# Interface mutations in a minibinder against a Chryseobacterium AraC effector-binding domain

The site on this target, an AraC effector-binding domain-containing protein from Chryseobacterium, mixes aromatic and aliphatic side chains with charged ones. A binder has to cover the oily surfaces without burying polar groups that then lack a partner. All structures and outcomes here come from computer prediction, and none has been measured.

The target sequence, possibly one domain of the protein: MNLKIKVTELQEMNLAAVMSLGIANVEPSYSILIDWAKTKRLFPKENVKMLSVYHDSFKVTPPDKVRIHACMLLDEPLKKQEGEVFPETIEAGKFIIGSGEVTLHDFEQCWVSLFLWMKENNYAVRKVFPFEIYHTNFKEHPEGKMLVDFCIPIH

The starting binder, 64 residues forming two helices: SIEIKLFILMATARAFTGLLYYYLYTNDDYTEEDKKWIKKIEKIIKKYRKKAEKVEKKIKKEKQ

In silico complex, binder last:
Amino acid sequence: MNLKIKVTELQEMNLAAVMSLGIANVEPSYSILIDWAKTKRLFPKENVKMLSVYHDSFKVTPPDKVRIHACMLLDEPLKKQEGEVFPETIEAGKFIIGSGEVTLHDFEQCWVSLFLWMKENNYAVRKVFPFEIYHTNFKEHPEGKMLVDFCIPIH
Amino acid sequence: SIEIKLFILMATARAFTGLLYYYLYTNDDYTEEDKKWIKKIEKIIKKYRKKAEKVEKKIKKEKQ
């Protein structure tokens, strides 16, 4: 696993989001989002960017109330909620970004590597929504590999 | 499609993995209840990893 880590500024990101309230609802949320995207002719598509956005920590939020948002990056902002899909914005700012290919066998190592790098470089994690970006091409299948950006907002 | 199913399973396992390791990194003291929760999440990650492995095998077999 070769994770490339950088500190960079990102522009505002406009998302279509489905909220998973509690850990039991994580898988269904991706299905709902993808079904919605098909009705909008946003899916299937080359270079689709899907996200997981972590809105809560176990430290202060029970597992049955932890919110994770299943998201898709949009070229044009969603104007209003459509069923279970709502507009969400990740504000422009400075991020630590770890980029790499993830397989079924190295799910844990990416986060471990990123946090070790942060510790060695004296970065503290703010309590602001970290997220993962999945770079997907549903017309050409990566066969259990995904290019992932692990994003941690700083300052 | 089977490729979409693989993505959903992988993204689900990734979401639980991210949730777990973000918690582990931001906390130094774990109660006994926290430890039970950590173990439960690890079991869920393993479950989704196994599901994804079955789908991946199916895809590879169909390409042979």
């Amino acid at each position: 696993m070769n994770l490339k880590i950088k500190v960079t500024e990102l522009q505002e990101m406009n998302l279509a989001a489905v909220m998973s309230l509690g850990i039991a609802n994580v898988e269904p949320s991706y299905s709902i989002l993808i079904d919605w995207a098909k009705t909008k002719r946003l899916f299937p598509k080359e270079n689709v960017k899907m996200l997981s956005v972590y809105h809560d920590s176990f430290k202060v939020t029970p597992p049955d109330k932890v919110r994770i948002h299943a998201c898709m990056l949009l070229d044009e902002p969603l104007k209003k909620q459509e069923g279970e899909v709502f507009p969400e914005t990740i504000e422009a700012g400075k991020f630590i970004i770890g980029s790499g290919e993830v397989t079924l066998h190295d799910f844990e190592q990416c986060w471990v590597s990123l946090f070790l790098w942060m510790k060695e470089n004296n970065y503290a994690v703010r309590k602001v929504f970290p997220f993962e970006i999945y770079h997907t091409n549903f017309k050409e299948h990566p066969e259990g590999k995904m290019l992932v950006d692990f994003c941690i907002p700083i300052h | 499609s089977i490729e979409i199913k693989l993505f959903i399973l992988m993204a689900t396992a990734r979401a639980f993995t991210g949730l777990l390791y973000y918690y582990l990194y931001t906390n130094d003291d774990y109660t006994e209840e926290d430890k039970k929760w950590i173990k439960k999440i690890e079991k869920i990650i393993k479950k989704y990893r196994k599901k994804a492995e079955k789908v991946e095998k199916k895809i590879k077999k169909e390409k042979q």

Each round mutates the best design so far and is compared with it, and only improvements are carried forward. Mutations and numbered positions refer to the binder, while three-letter names refer to the target unless marked otherwise.

## Round 1: isoleucine 8 to asparagine, phenylalanine 16 to methionine

Computed binding goes down sharply. On the first helix, asparagine 8 keeps Tyr30 but trades packing against Ile34 for a hydrogen bond to Ser31. Methionine 16 keeps Ile23 and exchanges Val26 for Phe58. The polar bond may not repay the lost hydrophobic contact, though either mutation could be responsible.

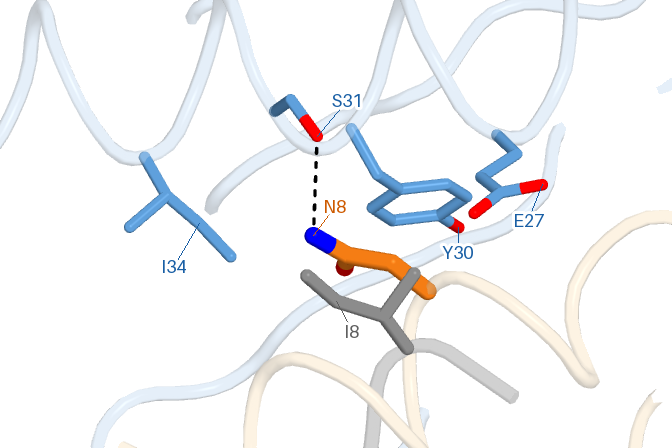
Isoleucine 8 to asparagine near Tyr30, Ser31 and Ile34, with the old side chain gray, the new one orange and target residues blue. Dashes in these pictures mark polar contacts in a single prediction; the description keeps to bonds found in a majority of the models.

## Round 2: phenylalanine 7 to valine, isoleucine 8 to glutamine, alanine 15 to phenylalanine, tyrosine 23 to arginine

This variant is a far poorer predicted binder and cannot be placed reliably. The original ring at position 7 lies among Ile34, Met50, Tyr134, Thr136, Phe138 and Met146. Valine probably underfills that space, while phenylalanine 15 may crowd Ile68, but neither effect is isolated.

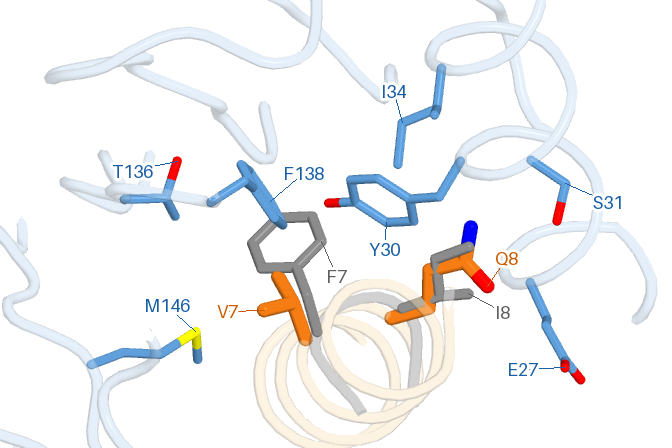
Phenylalanine 7 to valine and isoleucine 8 to glutamine, overlaid on the earlier pose near Ile34 and Phe138.

## Round 3: tyrosine 21 to leucine, tyrosine 25 to tryptophan

The pair is predicted to be harmless, without improving the design. Leucine 21 keeps Trp111 and gains Phe150 but leaves Glu108 and Val112. Tryptophan 25 extends beyond Phe115 and Val125 to Met118, Pro130 and Ile152, so gains and losses may cancel.

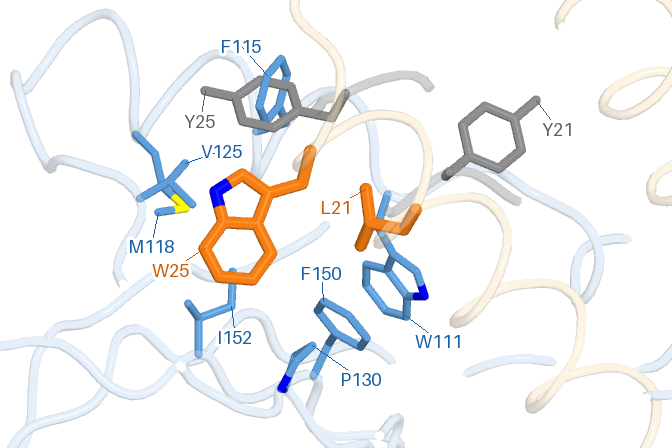
Tyrosine 21 to leucine and tyrosine 25 to tryptophan, with Trp111 and Phe115.

## Round 4: phenylalanine 16 to threonine, glutamate 56 to tyrosine

Computed binding is essentially unchanged. The smaller threonine retains Ile23 but loses Val26. On the second helix, tyrosine 56 keeps Gly144, adds Leu104 and hydrogen-bonds to the Glu143 backbone, possibly making up the loss.

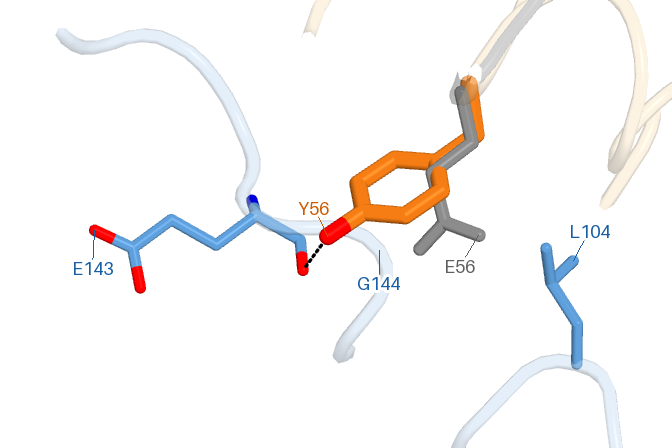
Glutamate 56 to tyrosine, with Leu104, Glu143 and Gly144.

## Round 5: alanine 11 to methionine, alanine 15 to arginine

The design is predicted to bind much worse, and its placement becomes uncertain. The original alanines face Tyr30 and Ile68, respectively. A long, charged arginine may fit badly against nonpolar Ile68, although this round cannot separate the mutations.

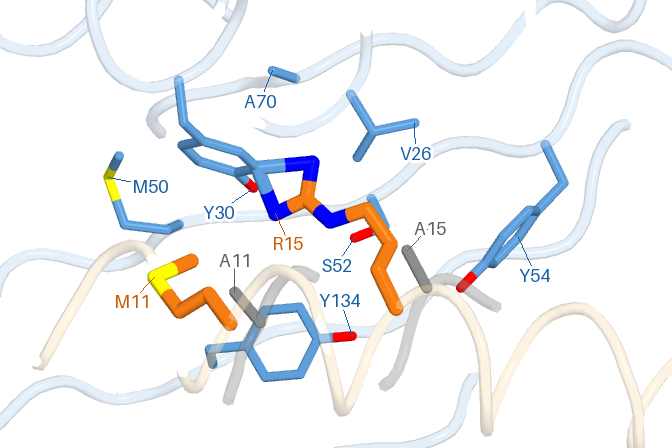
Alanine 11 to methionine and alanine 15 to arginine, with Tyr30, Met50 and Tyr54.

## Round 6: isoleucine 4 to methionine, tyrosine 48 to glutamine

By the score, this variant is far inferior. Methionine 4 retains Ile34 and Phe43 but loses Phe138. Glutamine 48 only grazes Glu27, which tyrosine both covered and hydrogen-bonded. Losses on either helix may contribute.

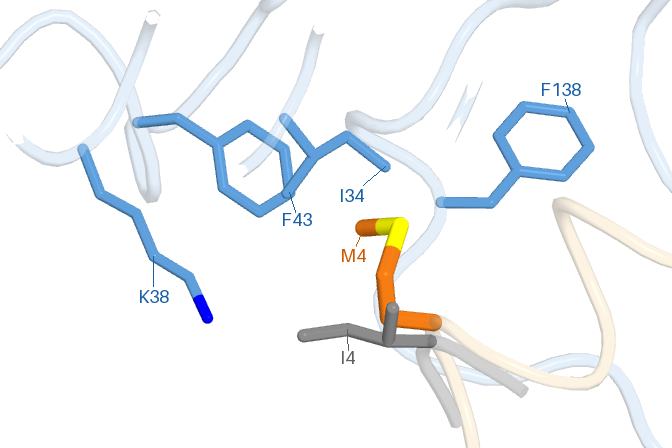
Isoleucine 4 to methionine, with Ile34, Phe43 and Phe138.

## Round 7: isoleucine 4 to leucine, alanine 52 to methionine

These mutations are predicted to be harmful. Methionine 52 adds Phe107 to its Leu104 contact, but leucine 4 loses Phe138. Both replacements at position 4 share that loss, suggesting that isoleucine's branching suits this spot.

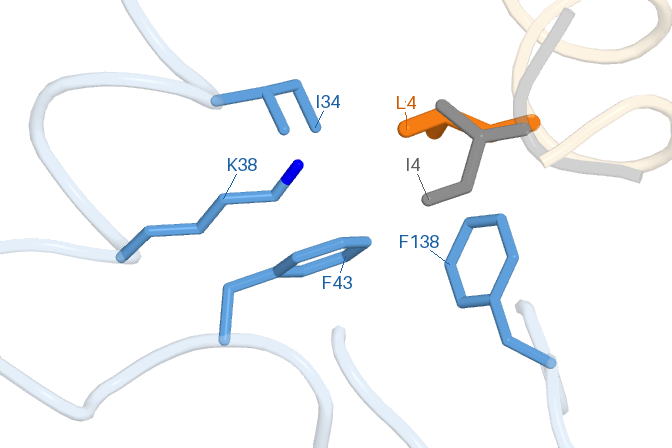
Isoleucine 4 to leucine, with Ile34, Phe43 and Phe138.

## Round 8: methionine 10 to isoleucine, threonine 12 to arginine, tyrosine 25 to arginine, arginine 49 to lysine

Computed binding goes down steeply. With no dependable model of the complex, the cause is unclear. Methionine 10 originally lies against Leu104 and Met146, and tyrosine 25 against Phe115 and Val125, so altered shape or added charge could disturb nonpolar packing.

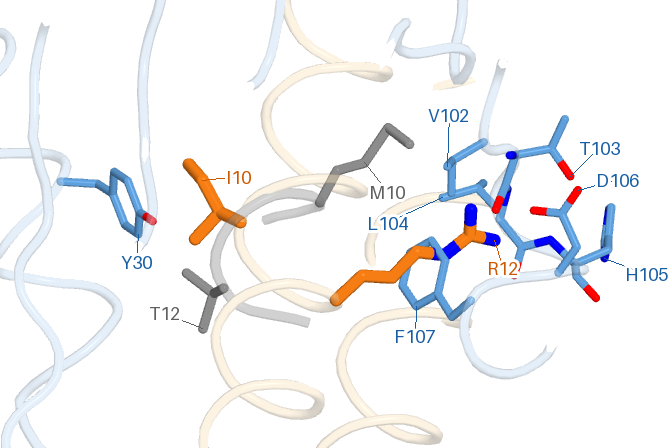
Methionine 10 to isoleucine and threonine 12 to arginine, overlaid on the earlier pose near Tyr30 and Leu104.

## Round 9: methionine 10 to tyrosine, leucine 19 to tyrosine, asparagine 27 to glutamine, isoleucine 41 to valine

The result is a poorer predicted binder. Tyrosine 10 gains a hydrogen bond to the Val102 backbone, and tyrosine 19 exchanges Ile68 for Ile23 and Tyr54. However, glutamine 27 in the loop loses the hydrogen bond to Lys59, and the shorter valine 41 withdraws from Ile23 and Phe58. These losses may outweigh the gains.

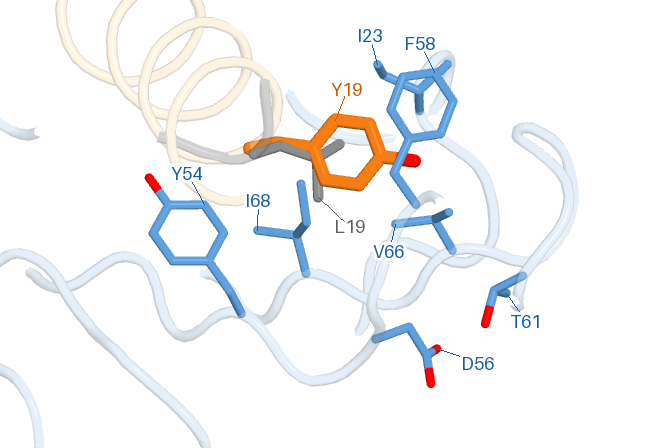
Leucine 19 to tyrosine, with Tyr54, Phe58 and Val66.

## Round 10: alanine 13 to glutamate, arginine 14 to lysine, tyrosine 22 to glutamate, glutamate 56 to serine

This set is predicted to be very harmful. Glutamate 13 loses Phe107, lysine 14 lacks arginine's salt bridge to Glu132, glutamate 22 leaves Val125 and Pro130, and serine 56 leaves Gly144. Placing carboxylates beside nonpolar surfaces is one plausible cost among several.

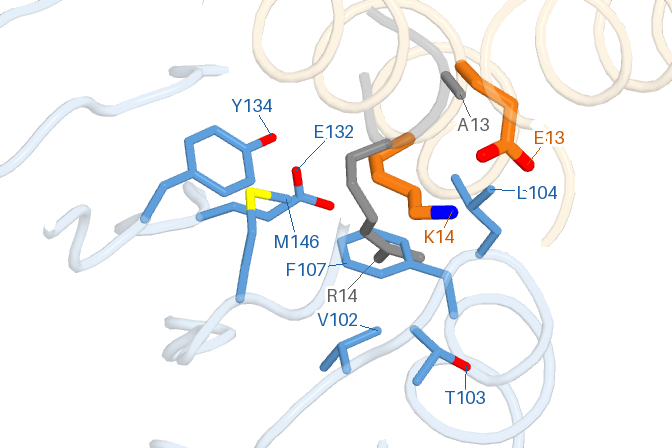
Alanine 13 to glutamate and arginine 14 to lysine, with Phe107 and Glu132.

## Round 11: alanine 11 to arginine, isoleucine 45 to valine

The variant is predicted to bind far worse, with no trustworthy placement. Isoleucine 45 only brushes Phe107 to begin with, so the likelier cause is the bulky cation introduced beside Tyr30, where burying charge could be costly.

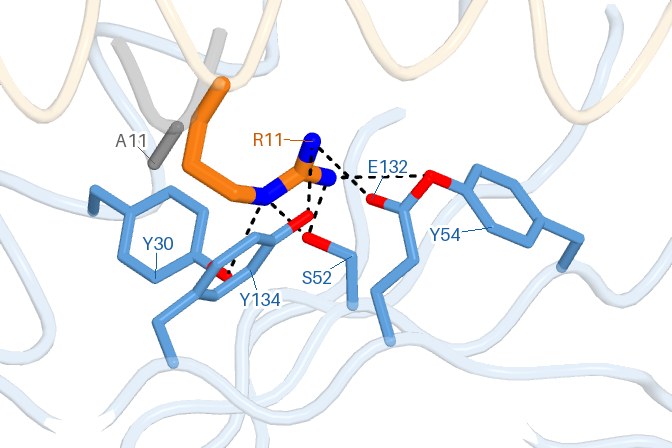
Alanine 11 to arginine, with Tyr30, Glu132 and Tyr134.

## Round 12: leucine 19 to phenylalanine, tyrosine 48 to histidine

The pair is greatly inferior by the score, leaving the starting sequence as the best design so far. The new contacts are too uncertain to read. A rigid ring may fit poorly where leucine meets Phe58, Val66 and Ile68, and histidine may not reproduce tyrosine's hydrogen bond to Glu27.

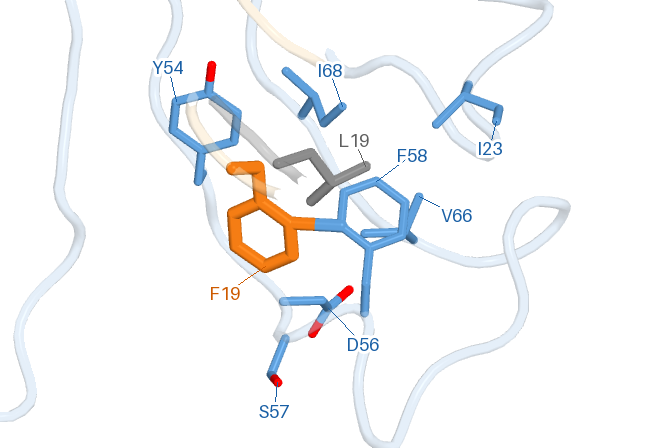
Leucine 19 to phenylalanine, with Phe58, Val66 and Ile68.

## Round 13: alanine 11 to methionine, arginine 14 to alanine

Computed binding goes up, and both mutations are carried forward. Methionine 11 keeps Tyr30 and extends to Met50 and Tyr134. Alanine 14 gives up the Glu132 salt bridge but still meets Phe107 and Tyr134, while the backbone hydrogen bond to Tyr54 shifts to binder Ala15.

Removing arginine may make room for methionine or avoid the cost of burying a charge. Methionine 11 also appears in round 5, so that decline probably reflects arginine 15 or crowding with arginine 14.

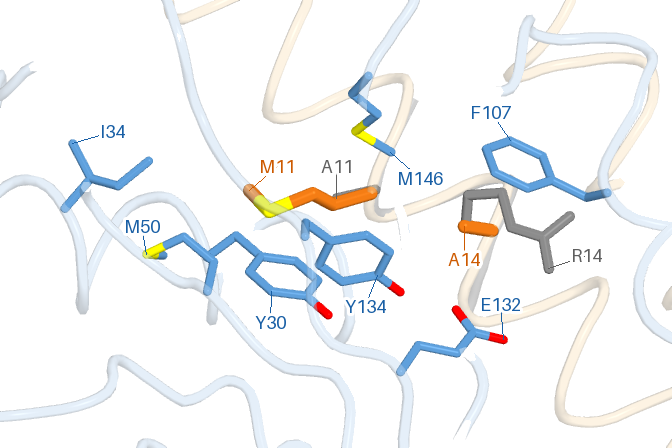
Alanine 11 to methionine and arginine 14 to alanine, with Met50, Glu132 and Tyr134.

## Round 14: leucine 6 to asparagine, methionine 11 to tyrosine, tyrosine 21 to arginine, arginine 49 to tyrosine

This design is predicted to bind worse. Tyrosine 11 adds Met146 and a hydrogen bond to Thr136, while binder Phe7 loses Met146, hinting at competition for space. Arginine 21 trades Val112 for a salt bridge to Glu108, tyrosine 49 preserves the bond to the Leu104 backbone, and position 6 stays peripheral. The contacts do not clearly explain the decline.

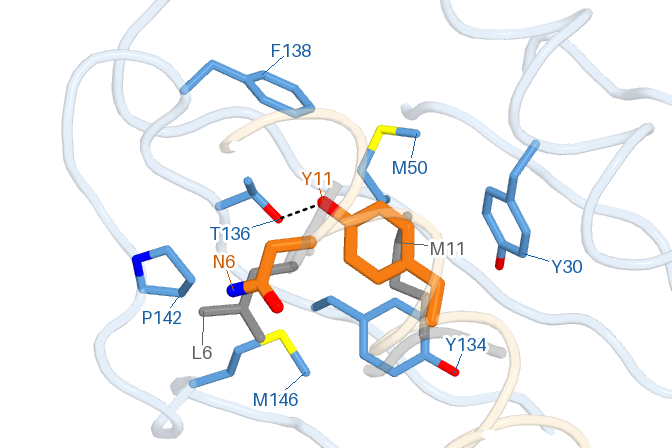
Leucine 6 to asparagine and methionine 11 to tyrosine, with Thr136, Pro142 and Met146.

## Round 15: threonine 12 to phenylalanine, glutamate 56 to arginine

Together these give a poorer predicted binder. Phenylalanine 12 spreads from Glu27 onto Val26 and Tyr30, but binder Ile4 and Phe16 lose Ile34 and Val26, respectively. Arginine 56 loses the packing and hydrogen bond at the Gly144 backbone. Either displacement by the ring or that lost anchor could matter.

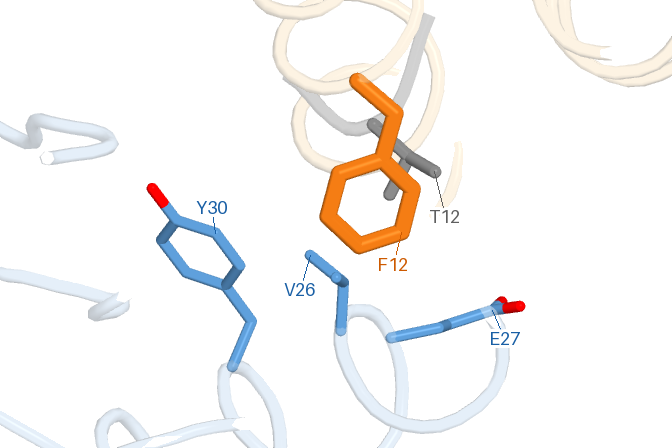
Threonine 12 to phenylalanine, with Val26, Glu27 and Tyr30.

## Round 16: threonine 12 to valine, tyrosine 22 to phenylalanine

The change is predicted to be neutral and is not kept. Valine 12 adds Val26. Phenylalanine 22 cannot make tyrosine's hydrogen bonds to the Arg126 and Val128 backbone, but gains Phe115 and Val125. Nonpolar packing appears able to stand in for the hydroxyl.

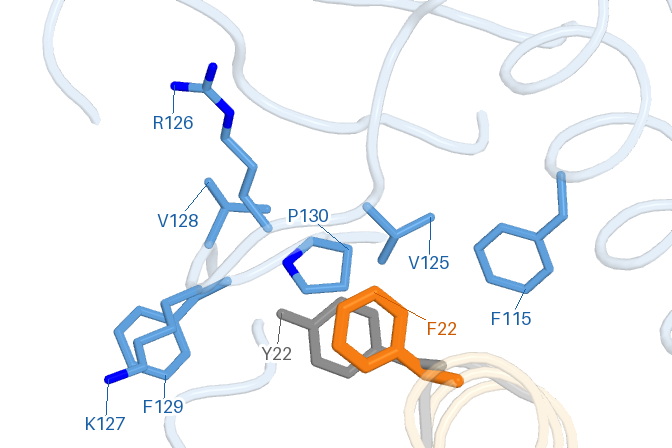
Tyrosine 22 to phenylalanine, with Phe115, Arg126 and Pro130.

## Round 17: tyrosine 21 to methionine, isoleucine 44 to glutamate

This pair is superior by the score and joins the best design so far. Methionine 21 retains Glu108 and Trp111 while losing Val112, and position 44 only skims Ile23 before and after. Glutamate may suit a position largely outside the interface, but the contacts leave the gain unexplained.

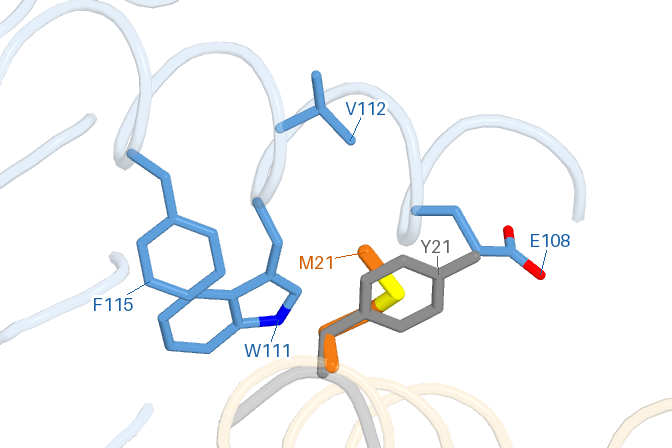
Tyrosine 21 to methionine, with Glu108, Trp111 and Val112.

## Round 18: tyrosine 22 to leucine, tyrosine 23 to phenylalanine, tryptophan 37 to lysine, lysine 63 to arginine

These mutations are predicted to be helpful, and all are kept. Leucine 22 gives up the bond to the Arg126 backbone, keeps Pro130 and settles among Tyr54, Trp111 and Phe115. Lysine 37 preserves packing against Phe58 and Pro63 while adding hydrogen bonds to the Phe58 and Lys59 backbone. Phenylalanine 23 still meets Phe58 and Lys59, and position 63 remains marginal. Positions 22 and 37 are plausible contributors, though neither is tested alone.

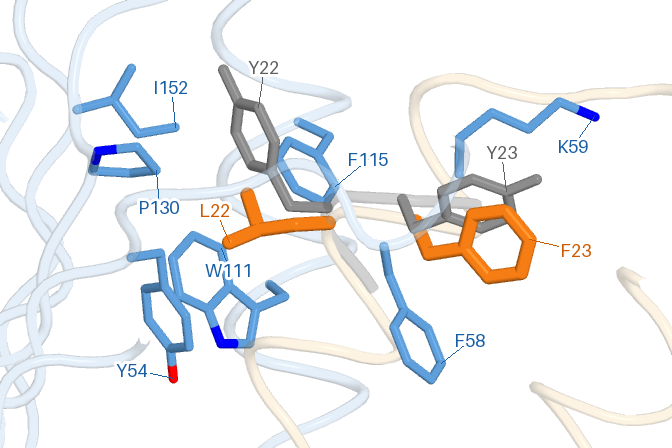
Tyrosine 22 to leucine and tyrosine 23 to phenylalanine, with Tyr54, Phe58 and Trp111.

## The resulting design

The best design overall combines the mutations of rounds 13, 17 and 18. It is predicted to bind far better than the start, with a confidently modelled interface.

Its sequence: SIEIKLFILMMTAAAFTGLLMLFLYTNDDYTEEDKKKIKKIEKEIKKYRKKAEKVEKKIKKERQ

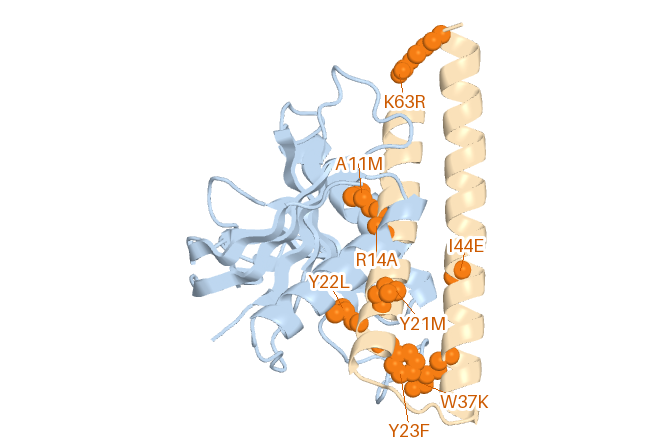
The whole final complex, with the target pale blue, the binder pale orange and side chains that differ from the start as orange spheres.

## What the target wants from a binder

The predictions favor a largely hydrophobic first helix with side chains sized to the site. Binder Ile4, Phe7, Ile8 and Met11 cover the patch formed by target Tyr30, Ile34, Met50, Tyr134 and Phe138. Small alanines follow at positions 14 and 15. Binder Leu19, Met21 and Leu22 then set aliphatic side chains against the rings of target Tyr54, Phe58, Trp111 and Phe115.

On the second helix, the favored design holds hydrogen-bonding side chains: lysine 37 for the Phe58 and Lys59 backbone, tyrosine 48 for Glu27, arginine 49 for the Leu104 backbone and Glu108, and glutamate 56 for the Gly144 backbone.

The predictions disfavor designs that shrink position 7, replace isoleucine 4 or tyrosine 48, add charge at positions 11 to 13 or 15, or put aromatic rings at 11, 12, 15 or 19. Because every round combines mutations, these preferences for individual positions remain inferences.